# Substitutions in a minibinder against a hemerythrin family protein

The target was a hemerythrin family protein from Undibacterium.

Target sequence: MDFFQWDDGLSVGNRMIDRDHLELLTLVNELHAASEQGLGDQIIVKTLQTLFAYTQEHFQREELLMEHIHYPELEQHRAQHQKLIAQVVLLQDAMTRGRGEVASSTAELLRYWLIHHIKRTDKKLALAIAAAGLAEL

Starting binder sequence: VSILKLLLKILEKLKKKVSKSKHGGKGSKYKKIIKKLLKKIKAMMKNPKNDDAFDKLIILAIKLAISV

Modelled complex:
């Protein structure tokens, strides 16, 4: 049972960002489960479309905050976001070619990437947002 | 270190998949890339630190998982 559970160690101290991260990790778990359980390419594609849209919106929210506070590591952080988005696009293309079998392994790797990104890069950003007096956003 | 062990597991699975699916230039290219990544992971297990190279390794593994 590869069930992900949110724990407080994943919190970056910003409610909007933490809510986004919980939803992203939930969608990644759903993608993994749909592939592992053989629920069909239609379900996998729909989950992936939702994951892609939510990932773009989440990264956009973070990047706008980084621009607003003149975050020193903005370009490095944006580059990490761009690399992940590129992989999600590649997965979408693979799904349109009937490659649904790769979704499980990719979802496992996406989960690890997200957790690592949250604990390292997003936590630094959330601290900078709080230092700028914007923790309520 | 459990994250590095999982990357090893996934890359070994991909290595097997490349061996089964056959052959020609693409299979050989993927084998070489996977072997290089396995060497990097094993080296990182000797120095398991939180660094940005870890993110790049995961991204490359995702790309391989989709491509293979």

Every structure and every effect on binding described here was a computational prediction, not a measurement.

1. When the binder received asparagine in place of Asp55 and lysine in place of Ile59, predicted binding became far looser. In the binder's third helix, Asp55 had hydrogen-bonded to target His116, while Ile59 had rested against target Lys83, Leu84, Gln87 and Trp113. The mutant could not be placed reliably. Burying a lysine there may have been costly, but neither substitution was tested alone. The starting design remained the current lead.

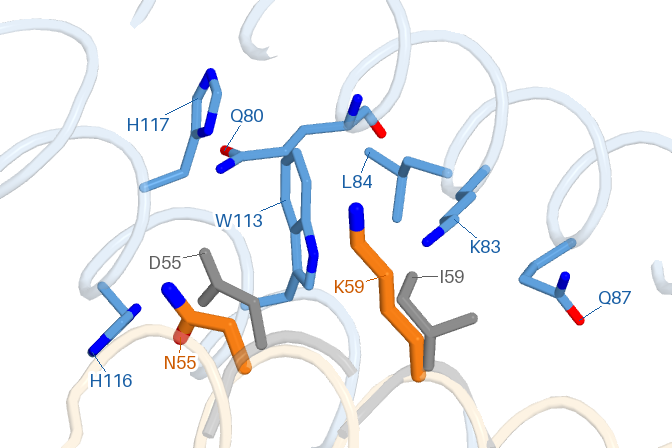
Asparagine in place of Asp55 and lysine in place of Ile59, overlaid on the earlier pose near target Leu84, Trp113 and His116, with old side chains gray, new ones orange and target residues blue. Each close-up shows one of several predicted models, with close polar atoms joined by dashes; the text goes by what most predictions agree on, which may be fewer bonds.

2. With tyrosine in place of Ala61 and glycine in place of Ala65, the affinity prediction came back sharply down. Binder Ala61 had touched target Leu109, and Ala65 had grazed target Val102, Ser105, Thr106 and Leu109. No dependable complex emerged, and the mutant was dropped. Tyrosine may have been too bulky, or glycine may have destabilized the helix.

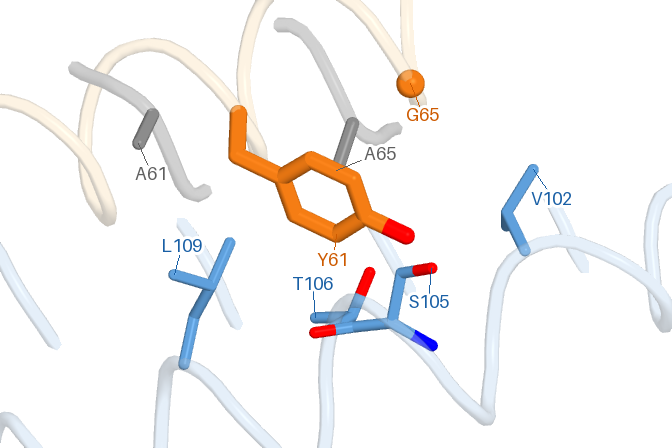
Tyrosine in place of Ala61 and glycine in place of Ala65, overlaid on the earlier pose near target Ser105 and Leu109.

3. Phenylalanine in place of Ile10 enhanced predicted affinity. From the binder's first helix, isoleucine had contacted target Leu109, whereas the aromatic ring reached both Leu109 and Ser105, probably covering this surface more fully. Elsewhere, binder Ile3 gained contact with target Ile115, and binder Ala61 lost its contact with target Leu109. This mutant became the current lead.

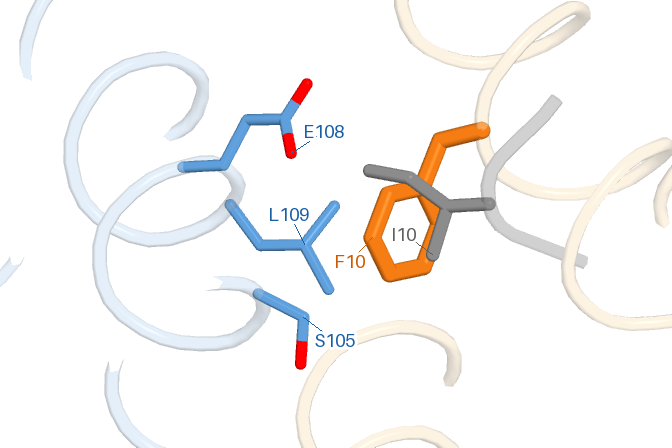
Phenylalanine in place of Ile10, with target Ser105, Glu108 and Leu109.

4. Introducing arginine in place of Lys13 and methionine in place of Phe54 gave tighter predicted binding. Lysine had lacked a steady partner, but arginine formed a salt bridge with target Glu108. Methionine lay against target His116, as phenylalanine had. Among other shifts, binder Phe10 reached target Glu108, binder Asp55 gained a hydrogen bond to target Trp113, and binder Ile58 lost target Leu109 and Tyr112. The salt bridge plausibly helped, though the pairing left the credit unresolved. Both substitutions were carried forward.

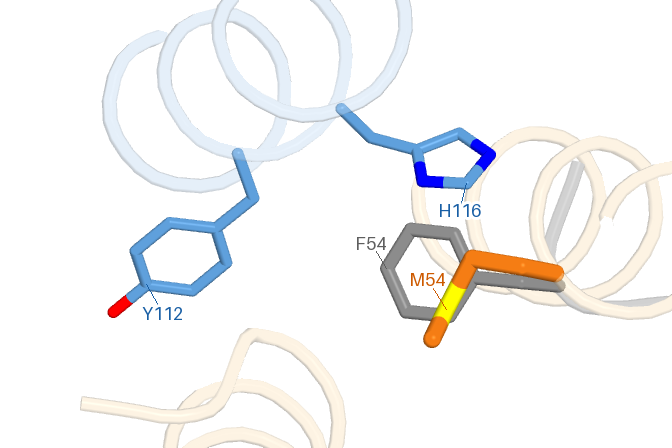
Methionine in place of Phe54, with target Tyr112 and His116.

5. For leucine in place of Ile59 and alanine in place of Lys63, computed affinity was down. Leucine kept isoleucine's contacts with target Lys83, Leu84 and Trp113 but missed Gln87. Binder Lys63 had only brushed target Gln87 and Leu90, and alanine brushed just the former. Leucine's different branching may have fitted less well, although removing the lysine could also have mattered. Neither substitution was kept.

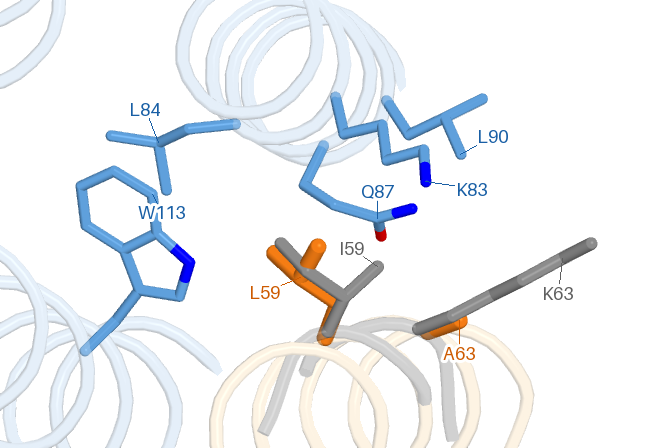
Leucine in place of Ile59 and alanine in place of Lys63, with target Leu84, Gln87 and Trp113.

6. Glutamate in place of Asp52 was roughly neutral for predicted affinity. Neither side chain made lasting contact with the target, so a longer residue of the same charge presumably had little to offer. The current lead kept Asp52.

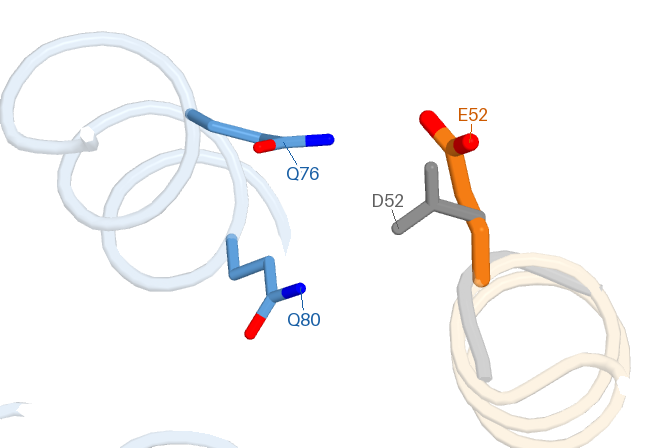
Glutamate in place of Asp52, with target Gln76 and Gln80.

7. When threonine was introduced in place of Ala65, modelled binding tightened. Alanine had only skimmed the target, whereas threonine settled against target Ser105. Binder Ile58 also regained target Tyr112 while losing His116. A modestly larger, partly polar side chain apparently filled spare room beside the serine. The substitution joined the current lead.

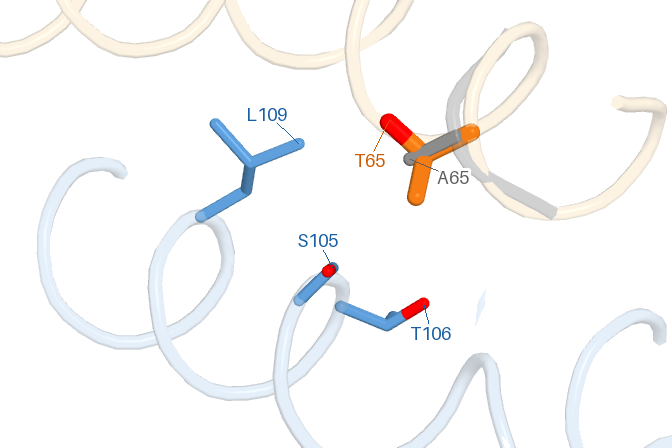
Threonine in place of Ala65, with target Ser105, Thr106 and Leu109.

8. With lysine in place of Ile66, the affinity prediction fell steeply. Isoleucine had nestled against target Leu90, Leu91 and Thr106, with a backbone hydrogen bond to target Arg99. The mutant yielded no trustworthy arrangement and was discarded. A charged group probably suited this leucine-lined patch poorly.

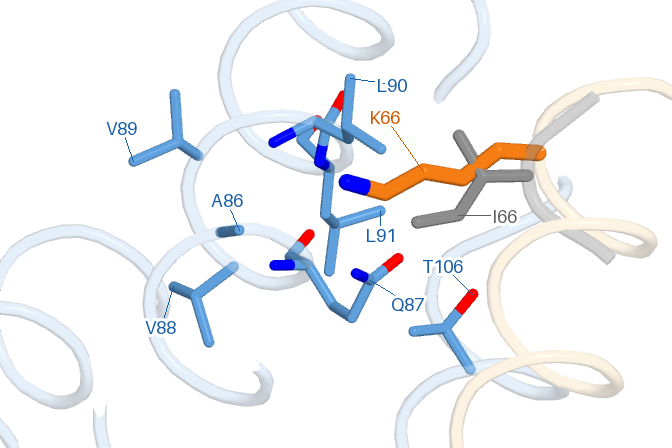
Lysine in place of Ile66, overlaid on the earlier pose near target Leu90, Leu91 and Thr106.

9. Glutamate in place of Asp55 left predicted affinity about the same. Both acids touched target Gln80 and hydrogen-bonded to target Trp113, and glutamate also leaned on that tryptophan. Either length seemed able to present a carboxylate to the indole nitrogen. The current lead was unchanged.

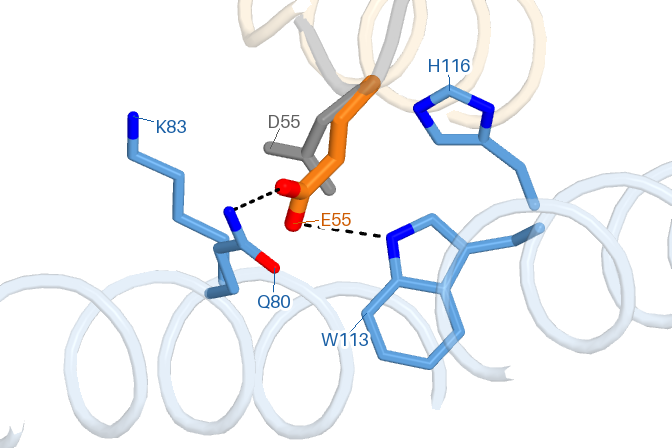
Glutamate in place of Asp55, with target Gln80 and Trp113.

10. Putting leucine in place of Phe10 and arginine in place of Lys17 made predicted binding much looser. Phenylalanine had spanned target Ser105, Glu108 and Leu109, but leucine reached only Leu109. Arginine lost the lysine's faint contact with target Ser105, and binder Ile3 lost target Ile115. The result agreed with the ring's earlier advantage over isoleucine, although arginine may have contributed. The mutant was set aside.

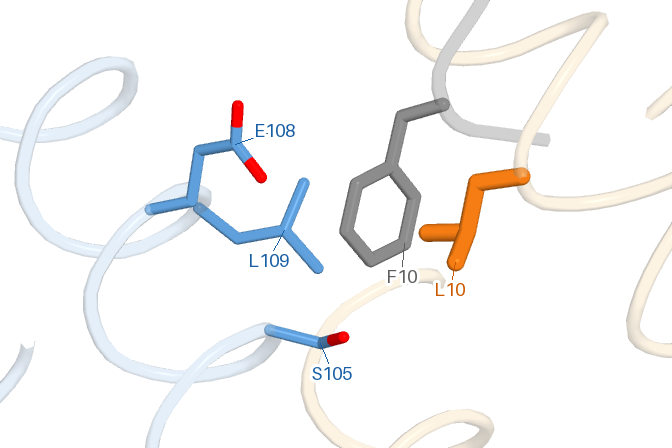
Leucine in place of Phe10, with target Ser105, Glu108 and Leu109.

11. For isoleucine in place of Leu6 and alanine in place of Leu7, computed affinity came back far lower. Binder position 6 still met target Tyr112, but position 7 lost its glancing contacts with target Leu109 and Tyr112. The salt bridge from binder Arg13 disappeared, as did contacts from binder Ile3 and Ile58, though binder Ile62 gained target Leu110. The leucines may have helped position the first helix, and both were retained.

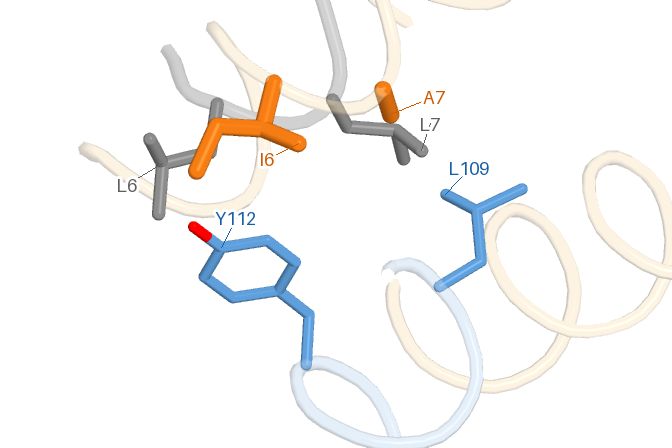
Isoleucine in place of Leu6 and alanine in place of Leu7, with target Leu109 and Tyr112.

12. Arginine in place of Leu7, together with threonine in place of Ile62, greatly reduced predicted affinity. Binder Ile62 had sat against target Gln87 and Leu109, while binder Leu7 had made only light contact. The mutant was modelled in a different position, with arginine forming salt bridges to target Glu23 and Glu30, and threonine meeting target Leu25, Thr26 and Asn29. Losing hydrophobic side chains may have undermined the original fit. The current lead stood.

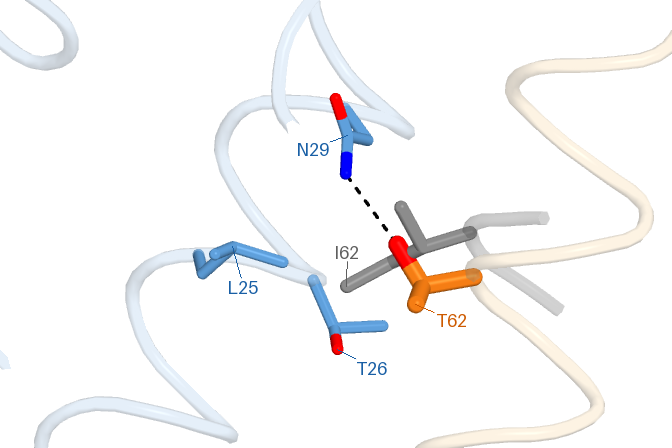
Threonine in place of Ile62, with the earlier binder overlaid on the mutant's pose near target Leu25, Thr26 and Asn29.

13. Introducing valine in place of Ile3 and glutamate in place of Ile62 loosened predicted binding. Valine kept target Tyr112 and Ile115 and added His116. Glutamate kept target Gln87 but traded Leu109 for Leu90 and Thr106, and binder Ile59 lost target Leu84 and Trp113. A charge among the leucines was a plausible cause, though it was not tested alone. Neither substitution went forward.

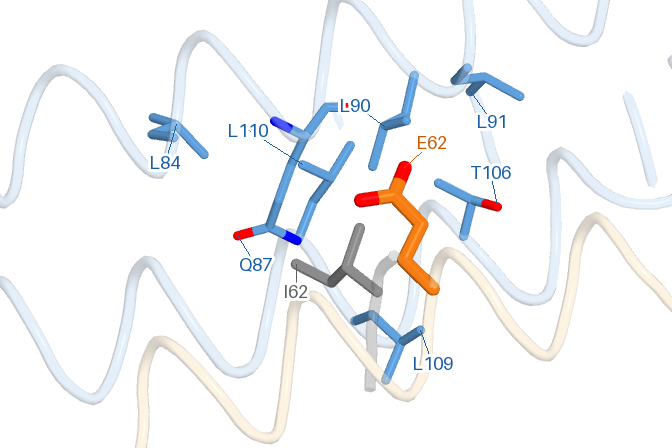
Glutamate in place of Ile62, with target Gln87, Leu90, Thr106 and Leu109.

14. With methionine in place of Ile3, the affinity prediction was essentially flat. Both side chains lay against target Tyr112 and Ile115, suggesting that this spot accepted more than one hydrophobic shape. The current lead kept Ile3.

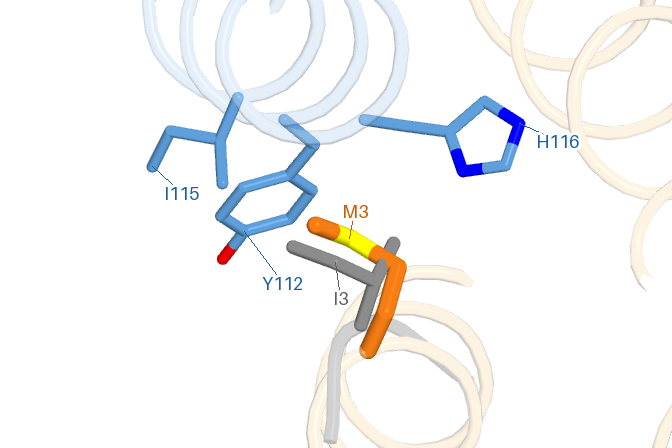
Methionine in place of Ile3, with target Tyr112, Ile115 and His116.

15. Lysine in place of Asp51 sharply reduced predicted affinity. Aspartate had contacted target His116 and Arg120, making a backbone hydrogen bond to the first and a salt bridge to the second. The mutant had no reliable placement and was dropped. Reversing the charge probably turned attraction to the arginine into repulsion.

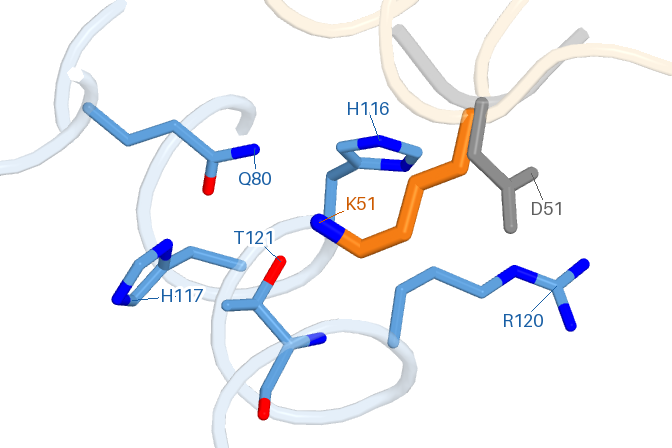
Lysine in place of Asp51, overlaid on the earlier pose near target His116 and Arg120.

16. When methionine was introduced in place of Ile62, modelled binding held about steady. It preserved contacts with target Gln87 and Leu109 and added Leu84, Leu110 and Trp113. The contacts did not explain why this wider reach brought no clear gain. The current lead kept Ile62.

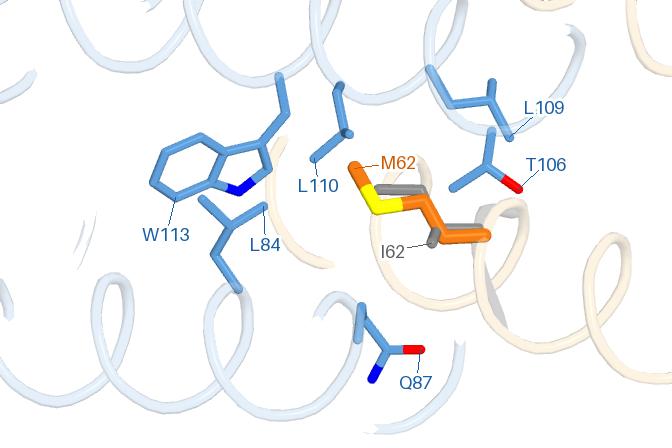
Methionine in place of Ile62, with target Leu84, Gln87, Leu109, Leu110 and Trp113.

The best design overall was the seventh mutant, which carried phenylalanine in place of Ile10, arginine in place of Lys13, methionine in place of Phe54 and threonine in place of Ala65. Its interface was modelled with confidence, and its predicted binding was far better than the starting design's.

Final binder sequence: VSILKLLLKFLERLKKKVSKSKHGGKGSKYKKIIKKLLKKIKAMMKNPKNDDAMDKLIILAIKLTISV

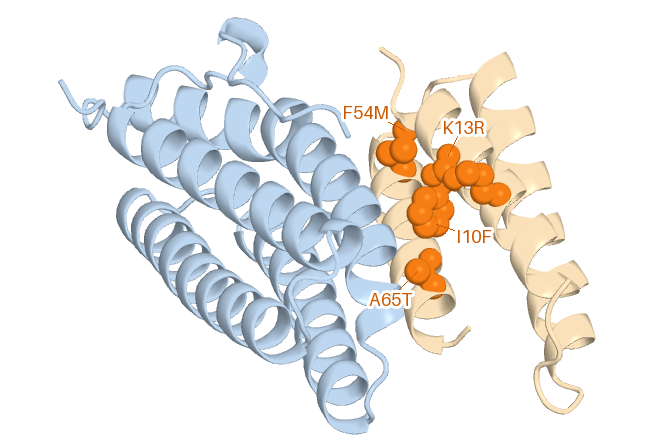
The whole final complex, with the target pale blue, the binder pale orange and side chains that differ from the start as orange spheres.

The predictions favored a broad hydrophobic face with charged partners around it. On the binder's first helix, that meant nonpolar residues at positions 3 and 6 against target Tyr112, and an aromatic ring at 10 over target Ser105 and Leu109. On the third helix, isoleucines at 58, 59, 62 and 66 covered target Trp113 and the neighboring leucines, while threonine at 65 suited target Ser105. Methionine was tolerated at binder positions 3 and 62.

Among polar contacts, the predictions favored aspartate at binder position 51 facing target Arg120, and accepted either acid at 55 beside target Trp113. Binder Arg13, facing target Glu108, and Met54, against target His116, were supported only as a pair. The clearest things to avoid were lysines at binder positions 51 and 66. Paired substitutions also argued, less directly, against charge at 59, polar residues at 62, bulk at 61, glycine at 65 and replacing the binder's Leu7.